Mutations in a nanobody designed against a Nitrospirales anti-sigma factor antagonist

Target sequence: MLAVREHSQHNTKILDLSGCFDANSKLGLEVAILGAKEMGCQHIILNFSDISWIDSLGLGQLFLWYHKMRPHHVHLSIVSPQPTVKDLLESTHLSEIVPIYQSENEALEAHLQSPSS

Starting nanobody: QVQLQESGGGLVQAGGSLRLSCATSTHISDLFIVAWFRQAPGKEREFVAVLWVEFGFTDYANSVKNRFTISRDNAKNTVYLQMNSLKPEDTAVYYCAASNIDDFSGDYDDLKNWGQGTQVTVSS

Predicted structure:
């Protein structure tokens, strides 16, 4: 079960996620990401500090949303993953397309100092 | 619509190996996900292995991890499942399934295209 809490900072939506990324996370993630896009956000931060588990379907959902948001110029990033989840995101190469930062402030700073073309 | 055709099944002794093939009617680069499932008689279909095409990563069910390998040959429009160290518990009909990005919903139950299956029988 994935729980989502949201807050915003300018054109960035921060999603505070808790629980598991698996088959049951599909709807919660979809609603949150599409909501942020409809509000005009250009950056969505996925806060992983309370994510305890991710399986192959969870990874697939992250790949799916990376791909669906790119044509709309909405960028995804992940902050604060726990060590085991971080190792998985790196070993599957998700971190090569969805940047990982240690904190929300780092993700916000990286977005502001790396304007997209 | 993508058509999928499995081949390479058969009878094999425990400890042996088989390689299954999944021929696709379209270029593999047009797919987002290709996966293998299996179904033993009287049991529900279960996940075996997945290939996320664009990103090139793979994953496996715990029961087959380190024994099975999913791979592809783009020139032949074929995805493979190499099955090593086979056990009688691996006996099942094996299916490949696939979807493009527009059809994938984030759940394996919604994969759009399925093959007809190939029987694998592992004798003790």
């Amino acid at each position: 079960m994935l729980a989502v809490r949201e807050h915003s900072q300018h054109n960035t939506k921060i999603l505070d996620l808790s629980g598991c990324f698996d088959a049951n996370s599909k709807l919660g993630l979809e609603v949150a990401i599409l909501g942020a896009k409809e509000m005009g956000c250009q950056h969505i931060i996925l806060n992983f500090s309370d994510i305890s588990w991710i399986d192959s379907l969870g990874l697939g959902q992250l790949f799916l949303w990376y791909h669906k948001m790119r044509p709309h110029h909405v960028h995804l990033s992940i902050v604060s993953p726990q060590p085991t989840v971080k190792d998985l995101l790196e070993s599957t190469h998700l971190s090569e397309i969805v940047p990982i930062y240690q904190s929300e402030n780092e993700a916000l700073e990286a977005h502001l100092q790396s304007p997209s073309s | 619509q993508v058509q999928l055709q499995e081949s390479g099944g058969g009878l094999v002794q425990a400890g042996g190996s088989l390689r299954l093939s999944c021929a696709t009617s379209t270029h593999i680069s047009d797919l987002f996900i290709v996966a293998w499932f299996r179904q033993a008689p009287g049991k529900e279909r279960e996940f075996v292995a997945v290939l996320w095409v664009e990103f090139g990563f793979t994953d496996y069910a715990n029961s087959v991890k380190n024994r099975f390998t999913i791979s592809r040959d783009n020139a032949k429009n074929t995805v493979y499942l190499q099955m090593n160290s086979l056990k009688p518990e691996d006996t099942a009909v094996y299916y490949c399934a696939a979807s493009n990005i527009d059809d994938f919903s984030g759940d394996y139950d919604d994969l759009k295209n399925w093959g007809q299956g190939t029987q694998v029988t592992v004798s003790s």

The site on the anti-sigma factor antagonist is mostly helical, centering on target residues S56 to H67 and extending to K26 and T92. The starting nanobody meets it with F32 of CDR1, the CDR2 aromatics W52, F55 and F57, and much of CDR3. Numbering is sequential along each chain rather than by an antibody scheme.

All structures and binding effects here are computed predictions, not laboratory measurements. Each candidate is built on and compared with the reference, the best design so far. Mutations always refer to the nanobody.

The combination F55R, D107E and Y108D is predicted to impair binding severely. No reliable pose emerges. In the reference, F55 lies against target F63 and I97, while Y108 covers target L57 and hydrogen-bonds to target S56. Putting charges on these largely nonpolar surfaces is a likelier cause than lengthening D107, which only grazes the target.

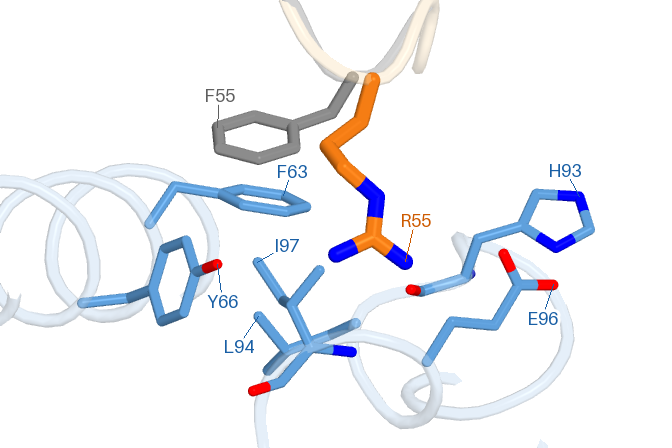
F55R laid onto the reference pose near target F63 and I97, with the old side chain gray, the new one orange and target residues blue. In every panel, a dashed line is a polar contact in that particular model; only those that persist from model to model count as bonds in the text.

F57Y, F104W and S105K together are predicted to improve binding, and this candidate becomes the reference. In CDR2, Y57 keeps the contacts with target L59 and T92 and adds target S56. In CDR3, the larger W104 ring extends from target L64 to L57 and G60, plausibly burying more of the helix. K105 gives up the serine's hydrogen bond to target K26, and Y108 loses its bond to target S56, but nanobody D107 gains a salt bridge to K26. The credit cannot be divided among the mutations.

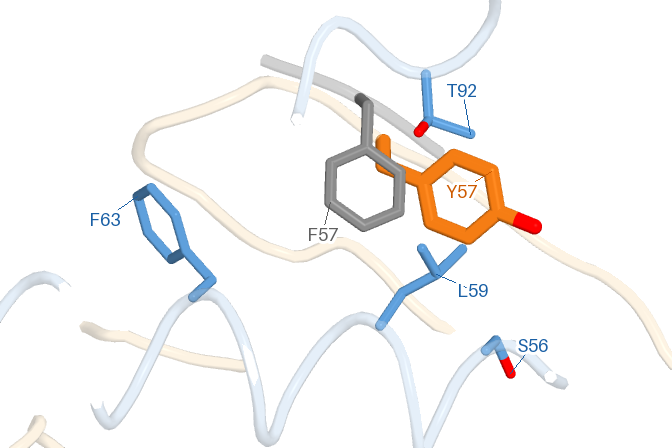
F57Y with target S56, L59, F63 and T92.

With V50Q, W52L and G106S, the model predicts strongly impaired binding. It cannot place the nanobody reliably. W52 had spanned target S56, L57 and G60, an area leucine is probably too small to cover. Serine also adds a side chain where the G106 backbone hydrogen-bonds to target Q61, whereas V50 had been only marginally involved.

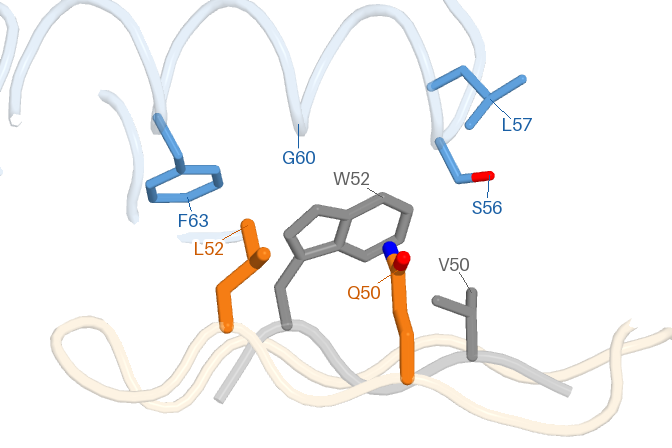
W52L and V50Q with target S56, L57, G60 and F63.

G56S and N100D are predicted to improve binding, and both are carried forward. Neither position touches the target steadily before or after, so any effect is presumably indirect, perhaps through loop shape. Nearby, nanobody W52 gains a hydrogen bond to target S56, F55 takes over target L59 from Y57, and F32 shifts from target L64 to G60.

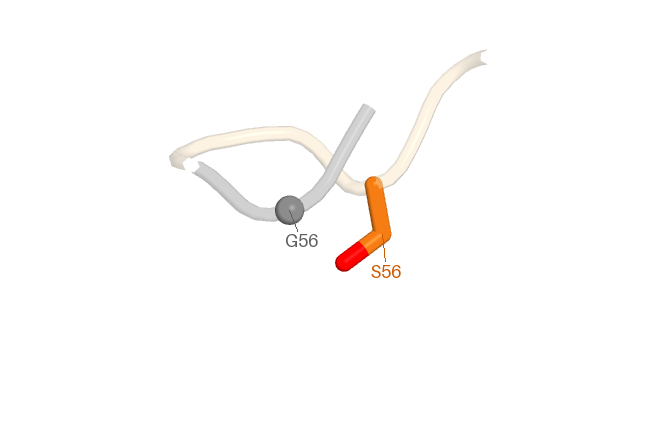
G56S, with no target residue close enough to be drawn.

For F32L, E54P and F55Y, the prediction is much impaired binding. All three positions retain only target F63. Position 32 loses target G60, position 54 loses its packing and hydrogen bond with target H67, and position 55 loses target L59, G60 and T92. The W52 hydrogen bond also disappears, suggesting that CDR2 sits less closely on the helix.

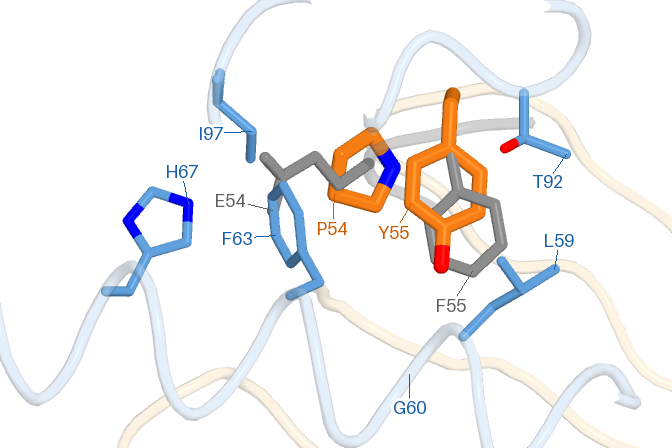
F55Y and E54P with target L59, G60, F63, H67 and T92.

Pairing D59E with G106A is predicted to impair binding sharply. The pose becomes uncertain. D59 had hydrogen-bonded to target S56, which glutamate could in principle also do. Alanine may be harder to accommodate, since even a methyl group could crowd the approach of the G106 backbone to target Q61.

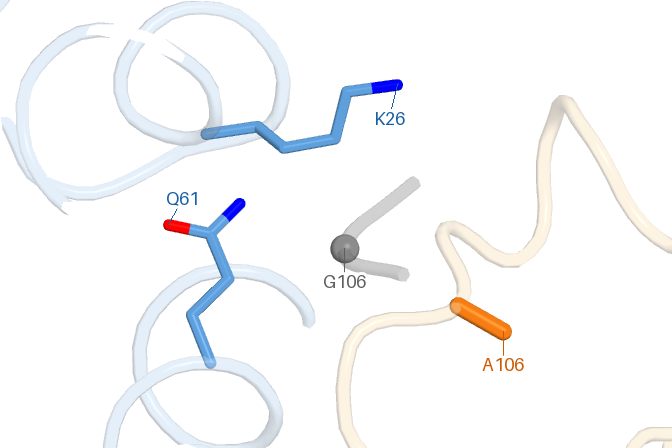
G106A laid onto the reference pose beside target K26 and Q61.

The CDR3 mutations I101Y, W104R and Y108V are likewise predicted to impair binding greatly. No dependable complex is obtained. The original side chains cover a leucine-rich strip, with I101 on target L64 and H67, W104 reaching from target L57 to L64, and Y108 on target L57. Exchanging the broad tryptophan ring for a charge while reshaping both flanking contacts probably spoils that fit.

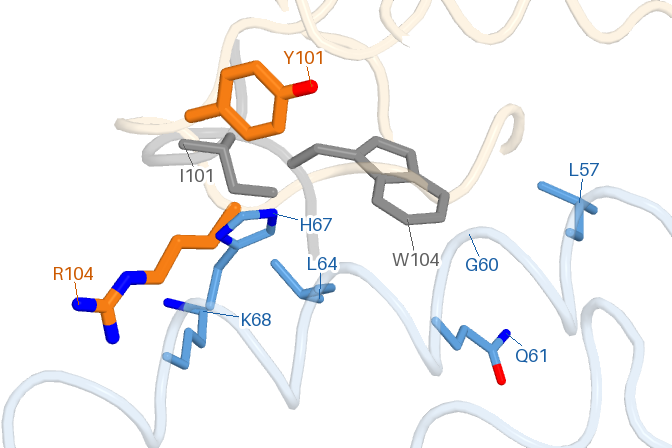
W104R and I101Y laid onto the reference pose near target L57, Q61, L64 and H67.

E54F with D59E is predicted to improve binding, giving a new reference. F54 drops the glutamate's contacts with target H67 and offers an aromatic partner to target F63, while nanobody D102 now hydrogen-bonds to H67. E59 keeps the hydrogen bond to target S56 and also packs against it. Nanobody I101 gains target F63, and Y57 regains target L59. Since D59E is acceptable here, G106A is the likelier cause of that earlier pair's loss.

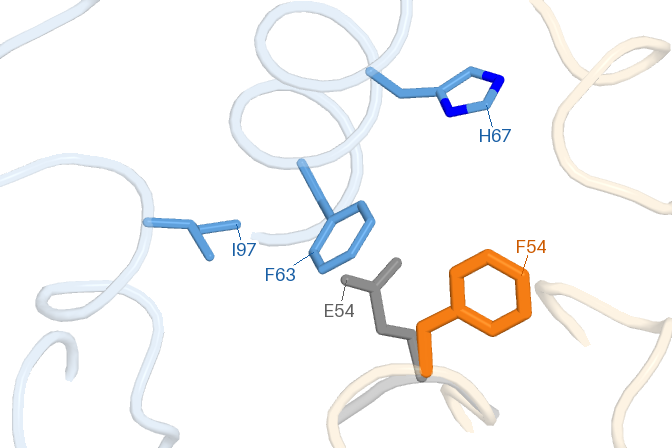
E54F with target F63, H67 and I97.

Reverting three positions through Y57F, E59D and K105S is predicted to impair binding substantially. F57 and D59 touch the same target residues as their predecessors, and S105 recovers its hydrogen bond to target K26. However, nanobody D107 loses its packing and salt bridge with K26. This mirrors the earlier exchange and suggests that serine at 105 competes with D107 for the lysine.

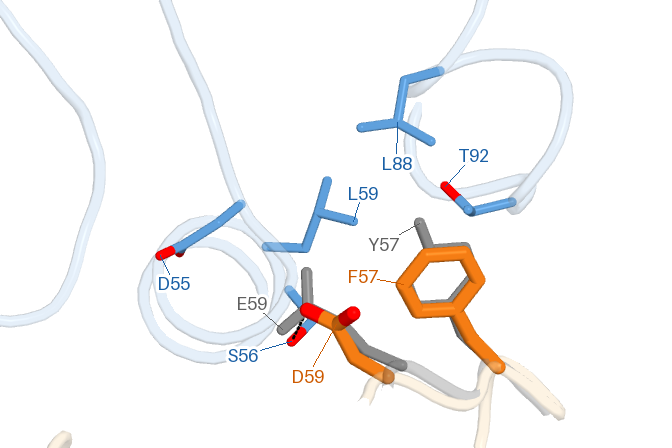
Y57F and E59D with target S56, L59, L88 and T92.

Y57S, G106P and D110L yield a prediction of severely impaired binding. The model finds no trustworthy pose. Serine cannot match the reach of Y57 across target S56, L59, L88 and T92, proline constrains the backbone next to target Q61, and leucine cannot form the D110 salt bridge to target K26. Any of these could be responsible.

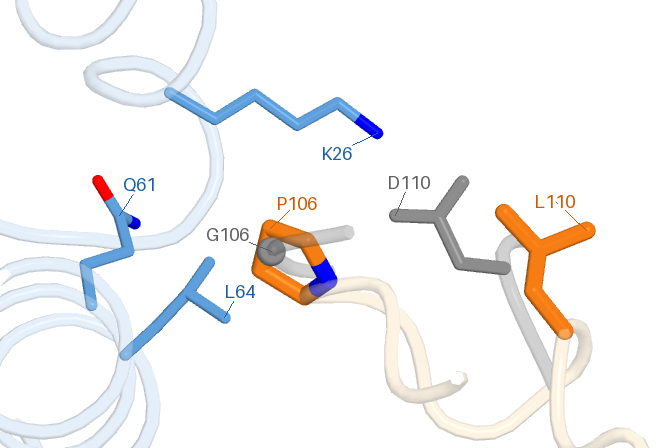
G106P and D110L with target K26, Q61 and L64.

Introducing Y108R and D110S is predicted to impair binding markedly. R108 still lies on target L57, but S110 makes no steady contact, so its salt bridge to target K26 is gone. Both mutations make CDR3 more positive near that lysine, which is probably unfavorable. In CDR2, W52 also loses target G60, and Y57 loses target L59 and L88.

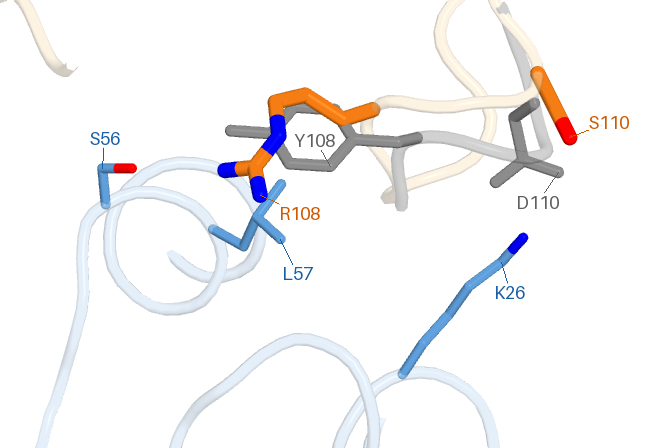
Y108R and D110S with target K26, S56 and L57.

Together, F54L, Y57F and Y108F are predicted to impair binding by a wide margin. L54 stays on target F63 and F108 on target L57, while F57 loses target L59. Reduced aromatic packing at 54 or the missing tyrosine hydroxyls may matter, but the modest contact changes do not explain so large an effect.

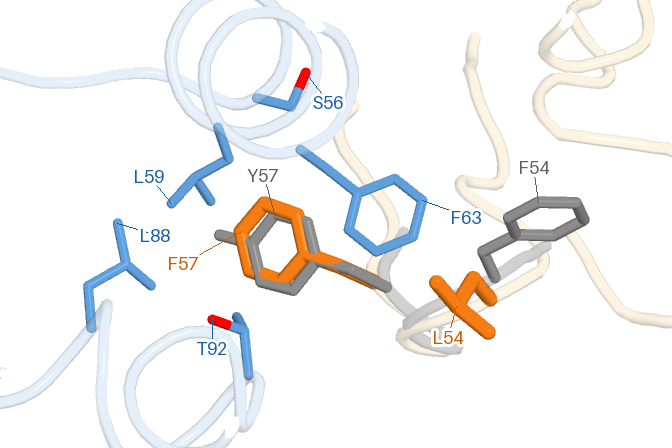
Y57F and F54L with target S56, L59, F63, L88 and T92.

In the case of F54V and D110E, strongly impaired binding is predicted. V54 still touches target F63, though with a much smaller side chain. E110 preserves the salt bridge to target K26, but nanobody D107 loses its own, so the longer acid may disturb how the two share the lysine.

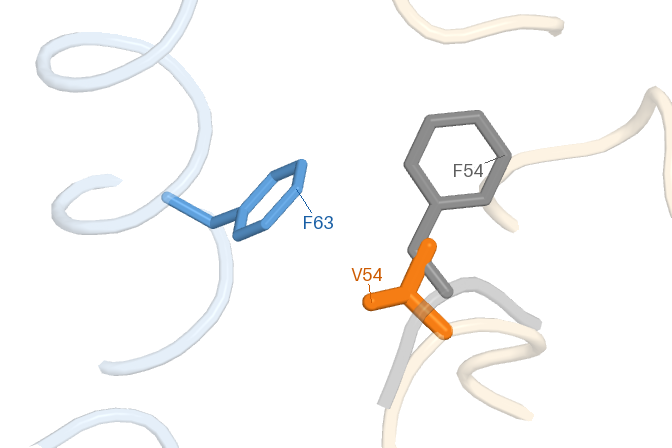
F54V beside target F63.

F54L combined with G106I is predicted to impair binding heavily. L54 again remains on target F63. I106 packs against target K26, Q61 and L64, but the backbone hydrogen bond to Q61 is lost. W104 also leaves target L57, D110 releases target K26 and Y57 leaves target L88. The added bulk appears to displace better interactions than it creates.

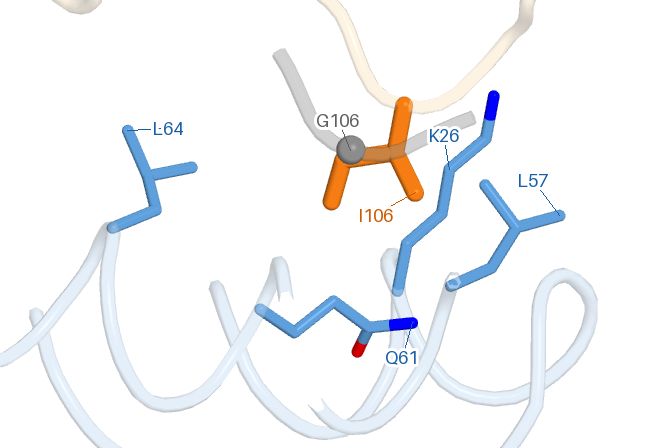
G106I with target K26, L57, Q61 and L64.

With F55H and G106E, binding is predicted to be greatly impaired. The nanobody has no well-defined placement. Histidine is smaller and more polar than F55, which had covered target L59, G60 and F63. Glutamate could in principle pair with target K26, but like the other replacements for G106 it probably crowds the approach to target Q61.

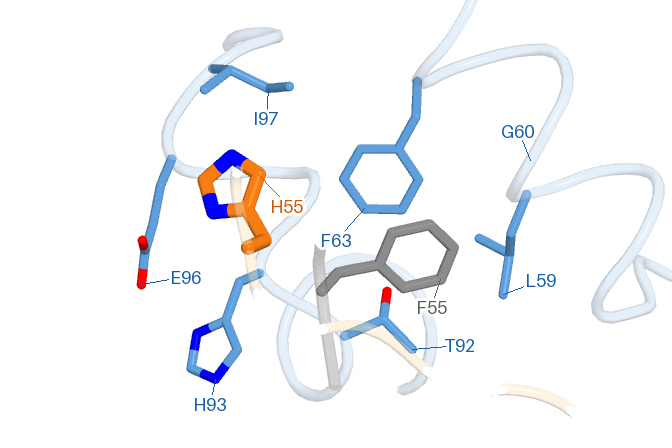
F55H with target L59, G60, F63 and T92.

F54Y and Y108F are predicted to impair binding, though less drastically. The rings keep their respective partners, target F63 and L57, and nanobody D107 stops packing against target K26. Retaining aromatics may limit the damage, but the contacts do not reveal which hydroxyl change is unfavorable.

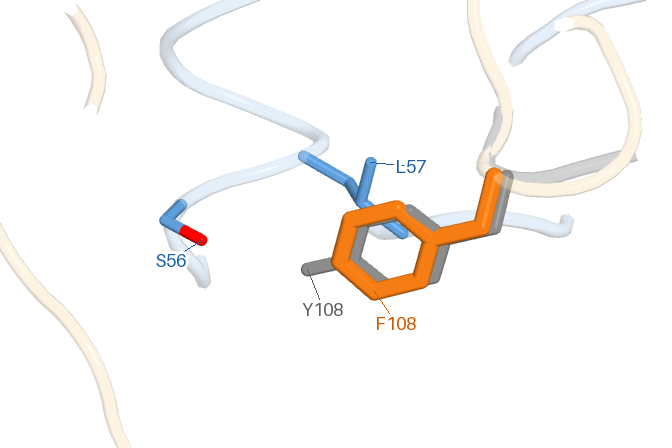
Y108F with target S56 and L57.

The best design is therefore the candidate that introduced E54F and D59E, which also carries G56S, F57Y, N100D, F104W and S105K. It has a confidently modelled interface and is predicted to bind far better than the starting nanobody.

Final nanobody: QVQLQESGGGLVQAGGSLRLSCATSTHISDLFIVAWFRQAPGKEREFVAVLWVFFSYTEYANSVKNRFTISRDNAKNTVYLQMNSLKPEDTAVYYCAASDIDDWKGDYDDLKNWGQGTQVTVSS

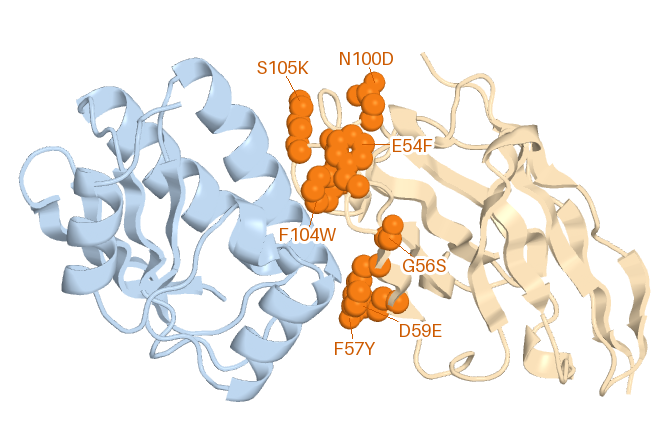
The final complex, with the target pale blue, the nanobody pale orange and side chains that differ from the start as orange spheres.

The predictions favor broad aromatic coverage of the target helix. Nanobody F32, F54 and F55 gather around target F63, W52 and W104 cover target L57 and G60, Y57 reaches target L59, L88 and T92, Y108 rests on target L57, and I101 meets target L64. Polar contacts complete the interface, with nanobody W52 and E59 bonding to target S56, D102 to target H67, and the aspartates D107 and D110 to target K26. Position 106 is best left as glycine, with its backbone bonded to target Q61.

The modelled results argue against shrinking or charging these aromatics, adding any side chain at 106, or disturbing the acid pair at target K26. Even conservative swaps merit caution. Because the mutations were made in groups, these preferences are firmer as a pattern than for any single residue.